# Mutating a minibinder against a Mesorhizobium cupin

The target is Cupin (Modular protein) from Mesorhizobium, or possibly one domain of it.

Target sequence: MRGDPGRRVRARPPGRAEQREIRAEIGPVFASTSAPGPVYSPAMAHVIERDSWAEAPDRWKGELQCGQFGANSCLIFNYQPTVGGGPRLHKHPYAEIFVIRSGTGLFTIGDREIKATAGQILIVPPDTPHKFTNLGPGPLESTDIHENGHFITEWLE

Starting minibinder sequence: PPEPSSPADQALLQEARALFYRYELASEGGEPNSEEEARRRRRLRRELDRILERINPRSAAYREAFQLLDMSEPY

In silico complex, binder last:
Amino acid sequence: MRGDPGRRVRARPPGRAEQREIRAEIGPVFASTSAPGPVYSPAMAHVIERDSWAEAPDRWKGELQCGQFGANSCLIFNYQPTVGGGPRLHKHPYAEIFVIRSGTGLFTIGDREIKATAGQILIVPPDTPHKFTNLGPGPLESTDIHENGHFITEWLE
Amino acid sequence: PPEPSSPADQALLQEARALFYRYELASEGGEPNSEEEARRRRRLRRELDRILERINPRSAAYREAFQLLDMSEPY
């Protein structure tokens, strides 16, 4: 697995659904969904606490594949602590949105280079090659929204 | 240029490499986007972070260990 540097797809297809692993489930579960359909059933709300997604209590770093809750998105809480840190060139078959939380990064999106800082939002269209690096001096932090219920990444470098 | 890596830093890098290798073995043949895989990936990153906190951040060993952390990201 690790020795395939020319591989364009990072992740294998998911093979099983994960359910009820999240401690933050709140709201009623409508137990009668197998009966003749009611007009409306309350949907279960999901609350994901920070300690469920954060990899350290004081760090903006983690991920969440929201497909497990029926949402068509994934979140990356992106933390690049060192100057020059960031991913190699890659793309997704869906759009990706970067909400810059703090710091300054150099984003290469298609044929554009964009210096982005806190408060800006970058939108990468489907199938668009992109990469980014932390320009420093402090950490680059963002919330990255993948418009798909699970991650699909094609590495180009 | 990076600072020379001490024997202690090299030992920590070896620990990081062993951890990453075991993660790759555990993930082989599994479902790559399952919640089980996501939990393995998160656990790996937590362990690598603990190791990185102990390596001289200006050393070559730090850069190499950090690459393992970066390779575990779905981006």
């Amino acid at each position: 697995m690790r020795g395939d540097p020319g591989r364009r797809v990072r992740a294998r297809p998911p093979g099983r659904a994960e359910q009820r692993e999240i401690r933050a489930e709140i709201g009623p579960v409508f137990a009668s969904t197998s009966a003749p359909g009611p007009v409306y059933s309350p949907a279960m709300a999901h609350v994901i606490e920070r300690d469920s997604w954060a990899e350290a209590p004081d760090r903006w770093k983690g991920e969440l594949q929201c497909g497990q809750f029926g949402a068509n998105s994934c979140l990356i809480f992106n933390y690049q602590p060192t100057v020059g840190g960031g991913p190699r060139l890659h793309k997704h078959p869906y759009a990706e949105i970067f909400v810059i939380r703090s710091g300054t990064g150099l984003f290469t999106i298609g044929d554009r280079e964009i210096k982005a800082t806190a408060g800006q939002i970058l939108i990468v269209p489907p199938d668009t090659p992109h990469k980014f690096t932390n320009l420093g001096p402090g950490p680059l932090e963002s919330t990255d929204i993948h418009e798909n219920g699970h991650f699909i990444t094609e590495w180009l470098e | 240029p990076p600072e020379p890596s001490s024997p202690a830093d090299q030992a920590l890098l070896q620990e990081a490499r062993a951890l990453f290798y075991r993660y790759e073995l555990a993930s082989e043949g599994g479902e790559p986007n399952s919640e089980e895989e996501a939990r393995r990936r998160r656990r790996l990153r937590r362990e690598l972070d603990r190791i990185l906190e102990r390596i001289n951040p200006r050393s070559a060993a730090y850069r190499e260990a950090f690459q393992l952390l970066d390779m575990s990201e779905p981006y």

All structures and binding changes here are computed predictions, not measurements.

## 1. R39N/R45I/Y75M

Binder R39 forms a salt bridge with target E18, and binder R45 with target E55 and E63. The binder's last residue, Y75, nestles against target P87, H90, F132 and W155. We need a binder at least as good as the starting design, our current lead: does R39N/R45I/Y75M clear that bar?

No, it is predicted to fall short, and it cannot be placed reliably on the target. Losing two positive charges and an aromatic anchor is a plausible cause, though their shares cannot be separated.

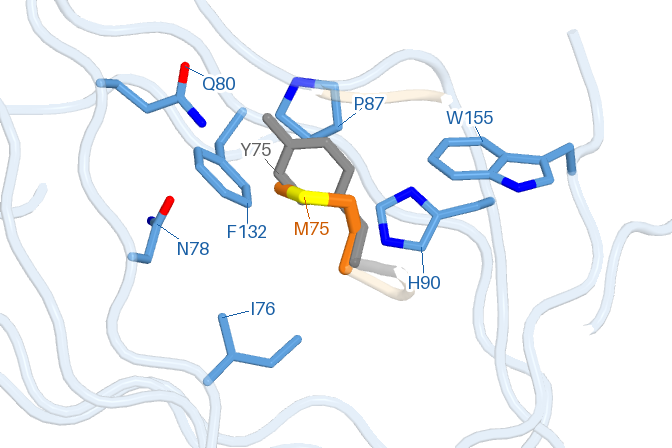
Y75M, with the old side chain in gray, the new one in orange, and target residues including P87, H90, F132 and W155 in blue. Here and below, any dashes link polar atoms that lie close in one sampled model; some don't hold up in repeat predictions, and the text doesn't count them.

## 2. F20Y/L68D

Neither F20, in the binder's first helix, nor L68, in its third, steadily touches the target. How does F20Y/L68D alter the interaction?

The predicted interaction is greatly diminished, and no dependable binding mode emerges. Perhaps a charge in place of leucine disturbs the packing between the binder's own helices.

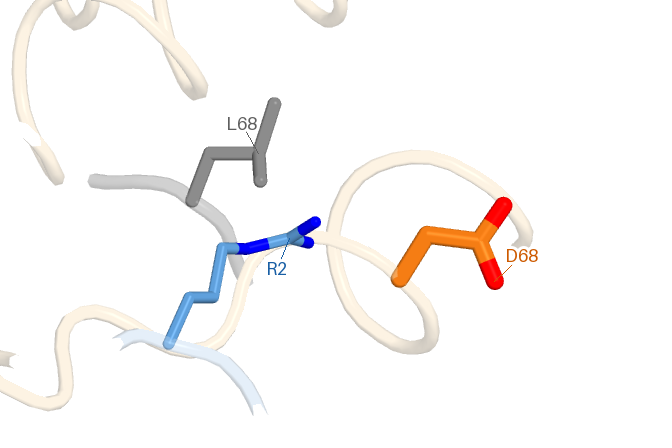
L68D and target R2, with the variant laid onto the earlier design's pose.

## 3. P74I

In the binder's tail, P74 rests on target E63 and F151, and its backbone hydrogen-bonds to target T153. Is P74I expected to increase affinity?

No, little change is expected, so proline stays. Isoleucine meets target I76 and F151, but the binder shifts, losing its hydrogen bonds to target T153 and H146 and its packing on P81. The new hydrophobic contact may merely offset these losses.

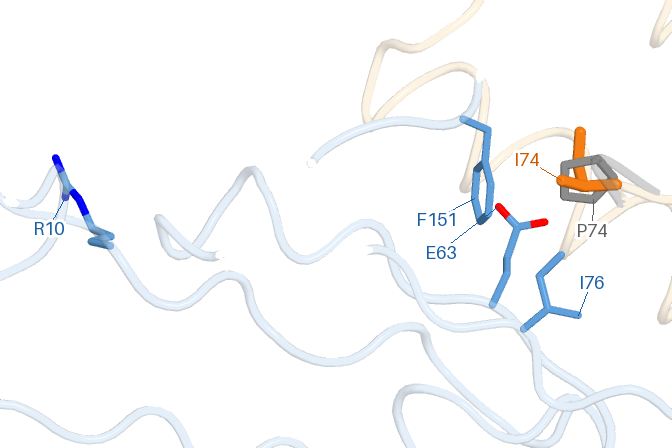
P74I with target R10, E63, I76 and F151.

## 4. E31G/D49E/S72T

D49, in the binder's second helix, pairs with target R59 but lies near the like-charged target E55. Binder E31 and S72 have no steady partners. Is E31G/D49E/S72T an improvement over the current lead?

No, it is predicted to be on par and is set aside. Binder E49 keeps the salt bridge, suggesting that either acid can serve, while a shift trades packing on target P81 for I76.

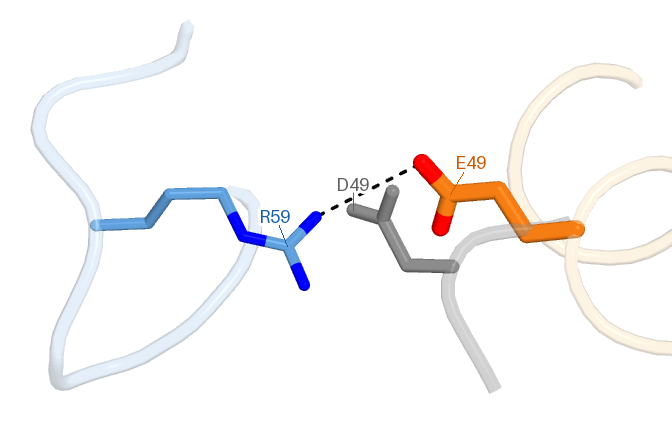
D49E with target R59.

## 5. E24I

E24, in the binder's first helix, lies against target R2. Suppose someone swapped in E24I: would that be an upgrade?

Yes, a predicted upgrade, and it becomes the current lead. I24 itself makes no lasting target contact. Elsewhere, binder R42 gains packing against target E63, and binder N33 leaves target H150. These contacts do not readily explain the gain.

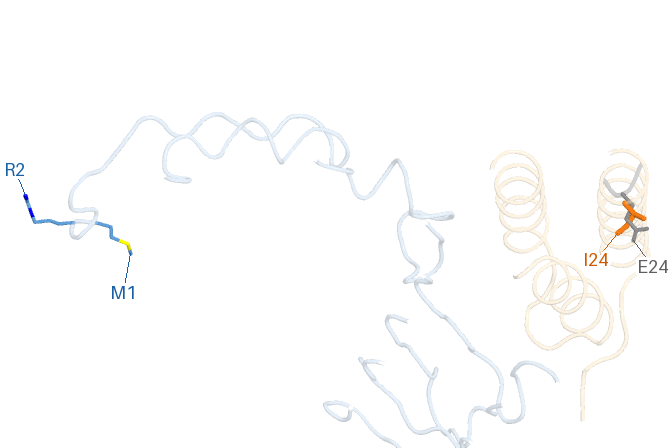
E24I with target M1 and R2.

## 6. Q67E

Q67, in the binder's third helix, has no regular partner on the target. After Q67E, how well does this binder bind?

Probably about as well as before, by prediction, so the lead stands. The binder moves, but the glutamate also goes unpaired, which may be why its charge matters little.

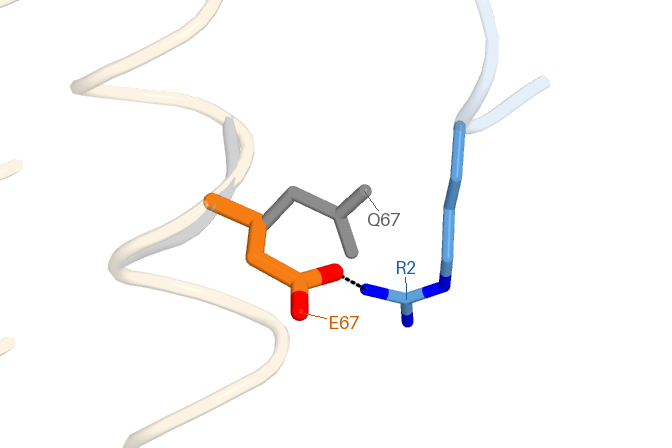
Q67E and target R2, with the old binder laid onto the new pose.

## 7. Q10E/D49E/E73Q

Binder Q10 has no steady contact, and binder D49 pairs with target R59. In the binder's tail, E73 pairs with target K61 while sitting near target E55 and E63. Does Q10E/D49E/E73Q at least match the current lead?

No, its predicted binding falls short. Binder E10 stays unengaged, E49 switches to target K61, and Q73 only grazes target K61 and Q80. In the shifted complex, binder N33 loses its hold on target F151, and binder E35 its hydrogen bond to target Q65. Since D49E was tolerated in step 4, E73Q is a suspect, though an unproven one.

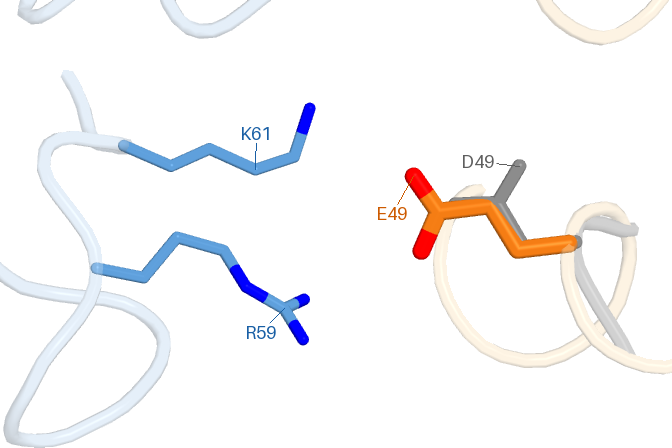
D49E with target R59 and K61, the old binder laid onto the new pose.

## 8. E35L/M71E

E35, early in the binder's second helix, hydrogen-bonds to target Q65 and Q68. M71, in its third helix, has no steady contact in the current lead. What does E35L/M71E do to the interaction?

The modelled interaction is enhanced, and both mutations are carried forward. L35 packs against target Q68, while E71 has no stable partner. Binder R41, R42 and R45 lose contacts with target E63, but R42 gains hydrogen bonds to the backbone of target D51 and A54, and binder E73 meets target I76. That backbone grip may contribute, though neither mutation can be credited alone.

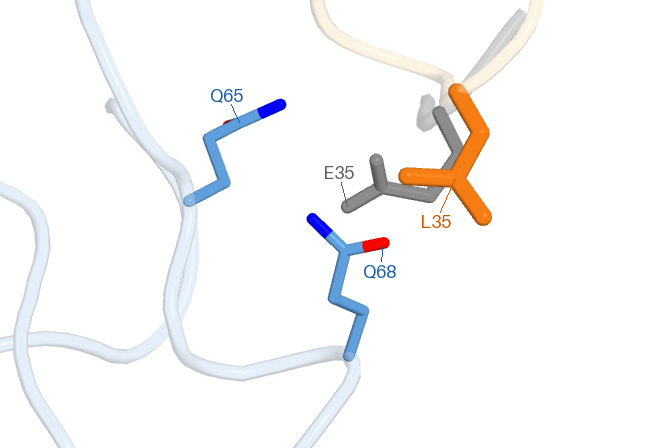
E35L with target Q65 and Q68.

## 9. F66V

F66, in the binder's third helix, leans on P81 in a target loop. Should we expect F66V to increase affinity?

Yes, an increase is expected, and V66 joins the lead. Valine only brushes target P81 and T82, and the binder repositions. Removing the bulky ring may let the rest of the interface settle more comfortably.

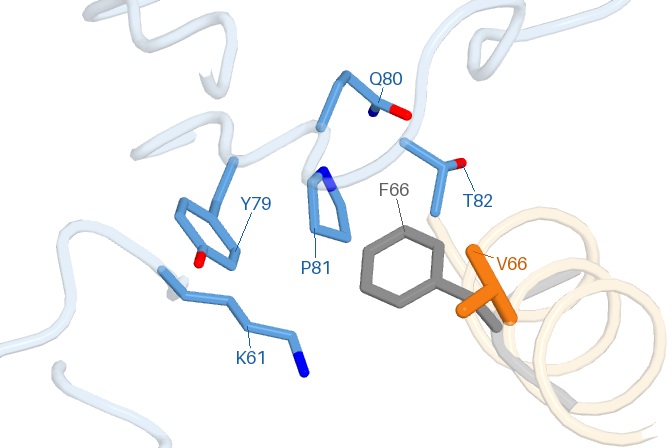
F66V with target K61, Y79, Q80, P81 and T82.

## 10. L35M/R42Y/E71K

Binder L35 rests on target Q68, binder R42 hydrogen-bonds to the target backbone from D51 to A54, and binder E71 now pairs with target R88. Does L35M/R42Y/E71K improve on the current lead?

No, it is a large predicted setback. M35 hardly reaches target Q68, Y42 lies against target E55 without the backbone bonds, and K71 faces the positive target R88. Tyrosine cannot reproduce arginine's fan of hydrogen-bond donors, and the charge reversal probably adds to the cost.

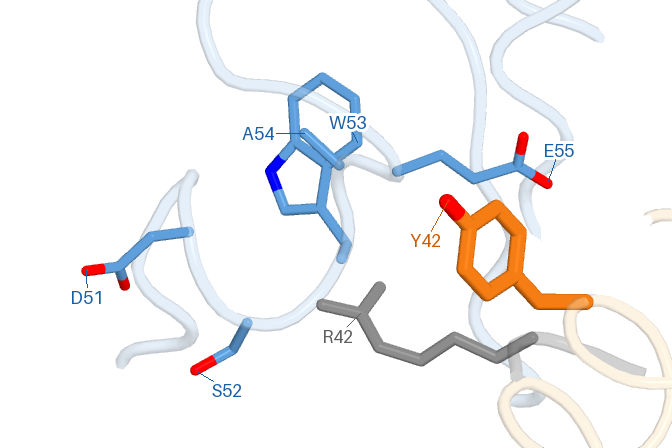
R42Y with target D51, S52, W53, A54 and E55.

## 11. R63Y

R63, in the binder's third helix, just grazes target V83. Would swapping in R63Y be an upgrade?

No, the prediction is more of a wash, and arginine stays. Binder Y63 and V66 both pack against target T82, but extra contact with this loop seems to add little.

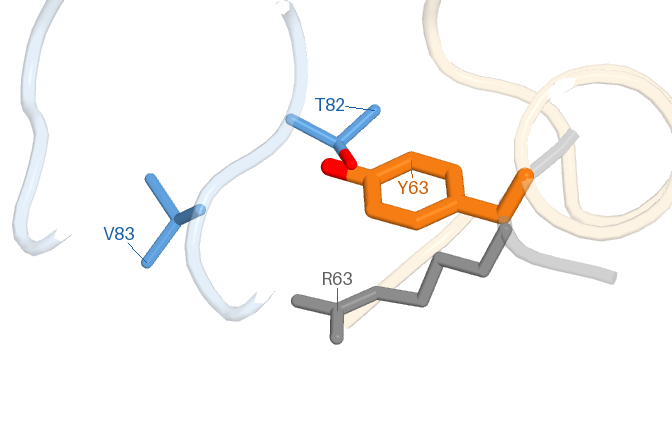
R63Y with target T82 and V83.

## 12. R45K/E71M/Y75E

Binder R45 pairs with target E55, and binder E71 with target R88. Binder Y75 sits among target P87, H90, F132 and W155 and hydrogen-bonds to target Q80. How well does the binder bind after R45K/E71M/Y75E?

Far less well, the prediction suggests, with no trustworthy placement on the target. Glutamate is probably a poor fit for a pocket lined with rings, and methionine cannot keep a salt bridge.

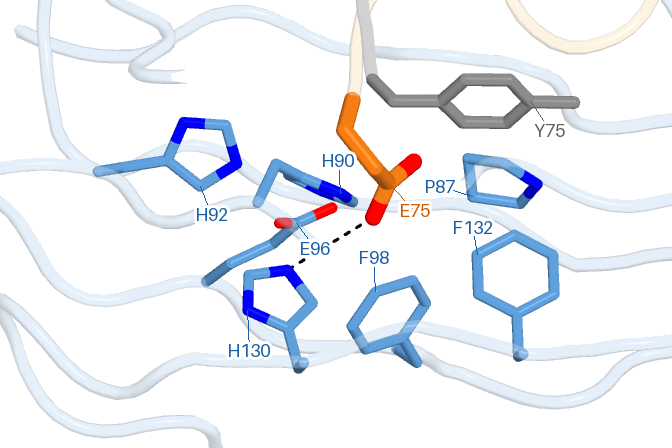
Y75E with target residues including P87, H90, H92, E96 and F132.

## 13. R45K/D70E

Binder R45 packs and pairs with target E55, close to the like-charged target K61. D70, in the binder's third helix, skims target G86 and P87. Does R45K/D70E clear the bar set by the current lead?

No, it is computed to fall short. K45 pairs with target E55 and E63, while E70 skims target G85 and G86. The binder shifts, bringing its E73 near those same target acids and costing its R46 and L69 their packing on target E55 and K61, respectively. These side effects may outweigh the added salt bridge.

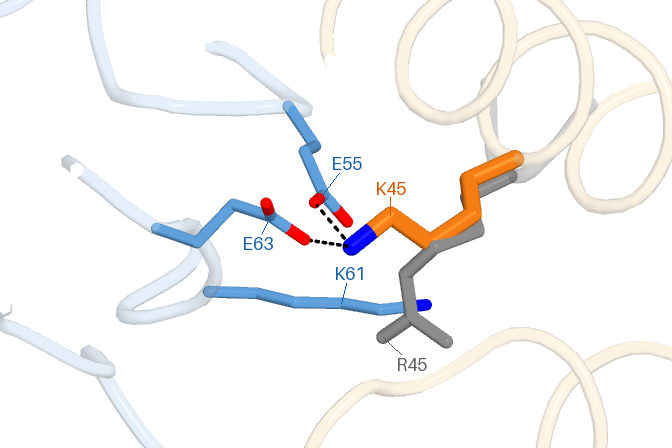
R45K with target E55, K61 and E63.

## 14. Y21D

Y21, in the binder's first helix, makes no sustained target contact. How does Y21D change the interaction?

It leaves the predicted strength essentially unaltered and is not kept. D21 is equally unengaged. The binder shifts and its E71 loses target R88, hinting that this salt bridge is dispensable.

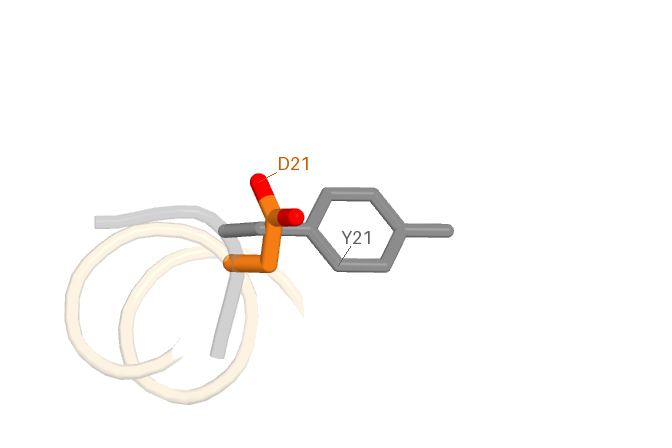
Y21D, with no target residue close enough to be drawn.

## 15. D49Y

Binder D49 now pairs with target R59 and K61, still near target E55. Is D49Y expected to raise affinity?

No, no real change is expected, and the lead stands. Tyrosine packs against target A56, K61 and Y79. As the binder shifts, its R45 and E73 gain salt bridges to target E63 and K61, respectively, while its L69 leaves target K61. The gains appear to balance the lost contacts.

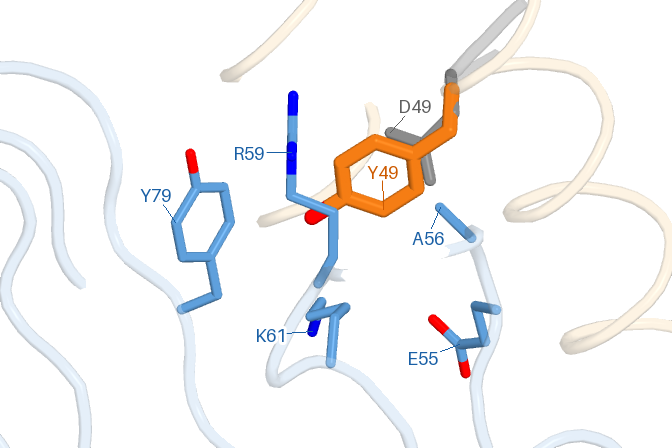
D49Y with target E55, A56, R59, K61 and Y79.

## 16. N33Q/R41M/D49Q

N33, in a binder loop, hydrogen-bonds to target Q65 and the backbone of target F151. Binder R41 pairs with target E63, and binder D49 with target R59 and K61. Is N33Q/R41M/D49Q an improvement?

No, predicted binding is far worse, and the binder's position becomes uncertain. Neutral side chains cannot preserve the salt bridges, and glutamine may be too long to reproduce asparagine's hydrogen bonding.

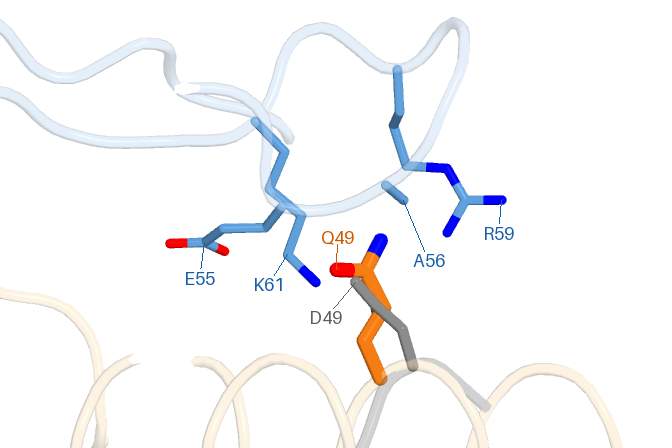
D49Q with target E55, A56, R59 and K61, the variant laid onto the earlier design's pose.

## 17. D49Y/E53D/D70N

Binder D49 pairs with target R59 and K61. One helical turn along, binder E53 scarcely reaches target R59, while binder D70 skims target G86 and P87. Suppose we swap in D49Y/E53D/D70N: is that an upgrade?

Yes, a computed upgrade, and all three enter the lead. Y49 spreads across target E55, A56, R59, K61 and Y79, D53 pairs with target R59, and N70 hydrogen-bonds to target Q80. Binder R45 and E73 gain the same salt bridges as in step 15. Because D49Y alone was neutral, the gain seems to need one or both companions. Perhaps D53 takes over the charge pairing that tyrosine gives up.

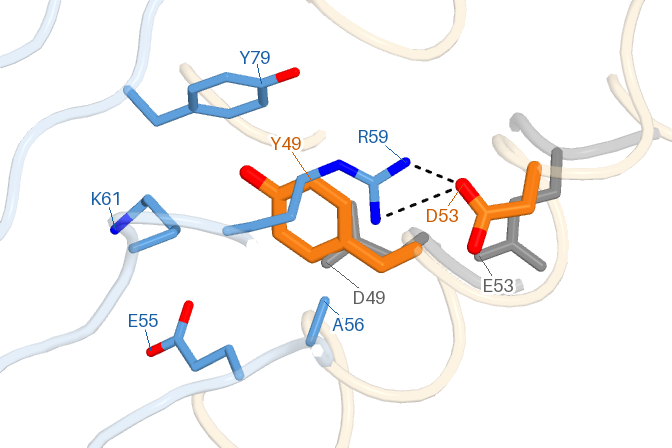
D49Y and E53D with target E55, A56, R59, K61 and Y79.

## 18. R63I

Binder R63 now rests on target T82 and hydrogen-bonds to the backbone of target V83. After R63I, how well does the binder bind?

Probably about as well as before, according to the prediction, so R63 remains. Isoleucine only brushes target T82, while a shift brings binder E73 against target I76. As with tyrosine earlier, this position seems tolerant.

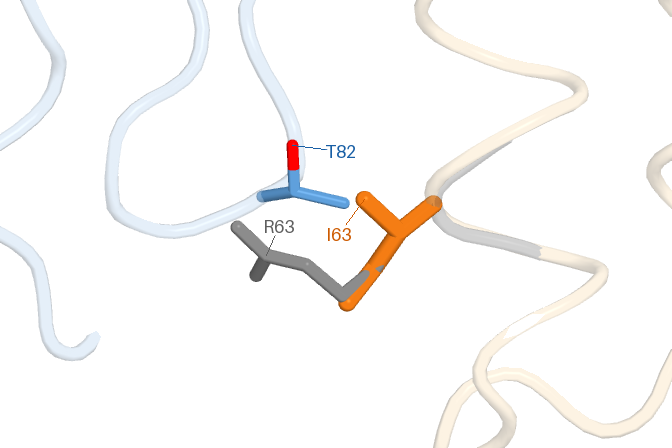
R63I and target T82, with the old binder laid onto the new pose.

## 19. R45L/D53L

Binder R45 pairs with target E55 and E63, and binder D53 with target R59. Is R45L/D53L at least as good as the current lead?

No, it is predicted to fall far short. L45 makes only glancing contact with target E55, and L53 has no steady partner. The binder shifts, its Y49 losing target K61 and its R63 the bond to target V83. This charged surface apparently needs complementary charges, which leucine cannot supply.

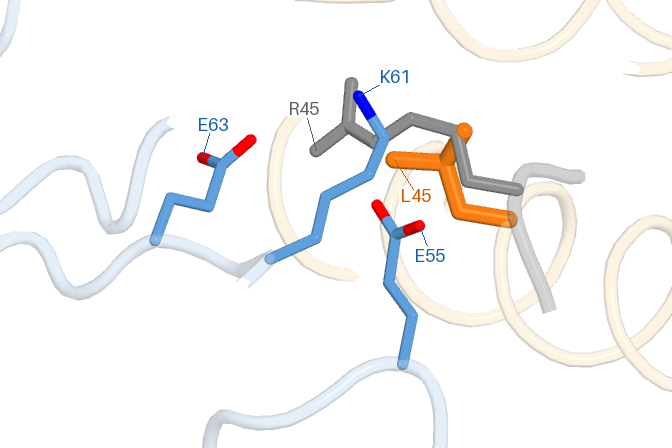
R45L with target E55, K61 and E63.

## What this target wants from a binder

The best design comes from step 17. It carries E24I/E35L/D49Y/E53D/F66V/D70N/M71E and is predicted to bind far better than the start, with a confidently modelled interface.

Final sequence: PPEPSSPADQALLQEARALFYRYILASEGGEPNSLEEARRRRRLRRELYRILDRINPRSAAYREAVQLLNESEPY

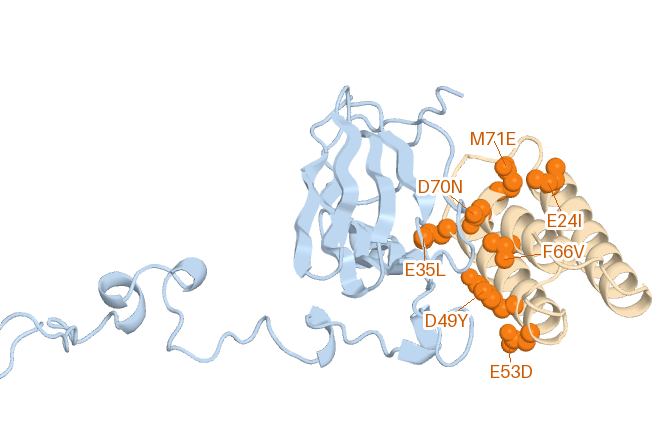
The whole final complex, with the target in pale blue, the binder in pale orange and side chains that differ from the start as orange spheres.

The predictions favor a second helix that complements the target's charges: binder R41 and R45 for the target's E55 and E63 patch, binder R42 for the target backbone from D51 to A54, and binder D53 for target R59, with binder Y49 packing alongside.

They also favor an aromatic anchor, binder Y75, among target P87, H90, F132 and W155, with its backbone bonded to target H90, H92 and H146. Binder N33 and P74 hold target F151, binder N70 offers an amide to target Q80, and binder E73 an acid to target K61. Binder L35 supplies a nonpolar contact with target Q68. Valine is preferred to phenylalanine at binder position 66, and isoleucine to glutamate at 24, while 63 is permissive.

The predictions discourage replacing binder R42, R45 or Y75, stripping the second helix of its salt bridges, facing target R88 with a positive charge, or putting an acid at binder position 68. Each of these warnings comes from combined mutations, so the blame on any single residue remains an inference.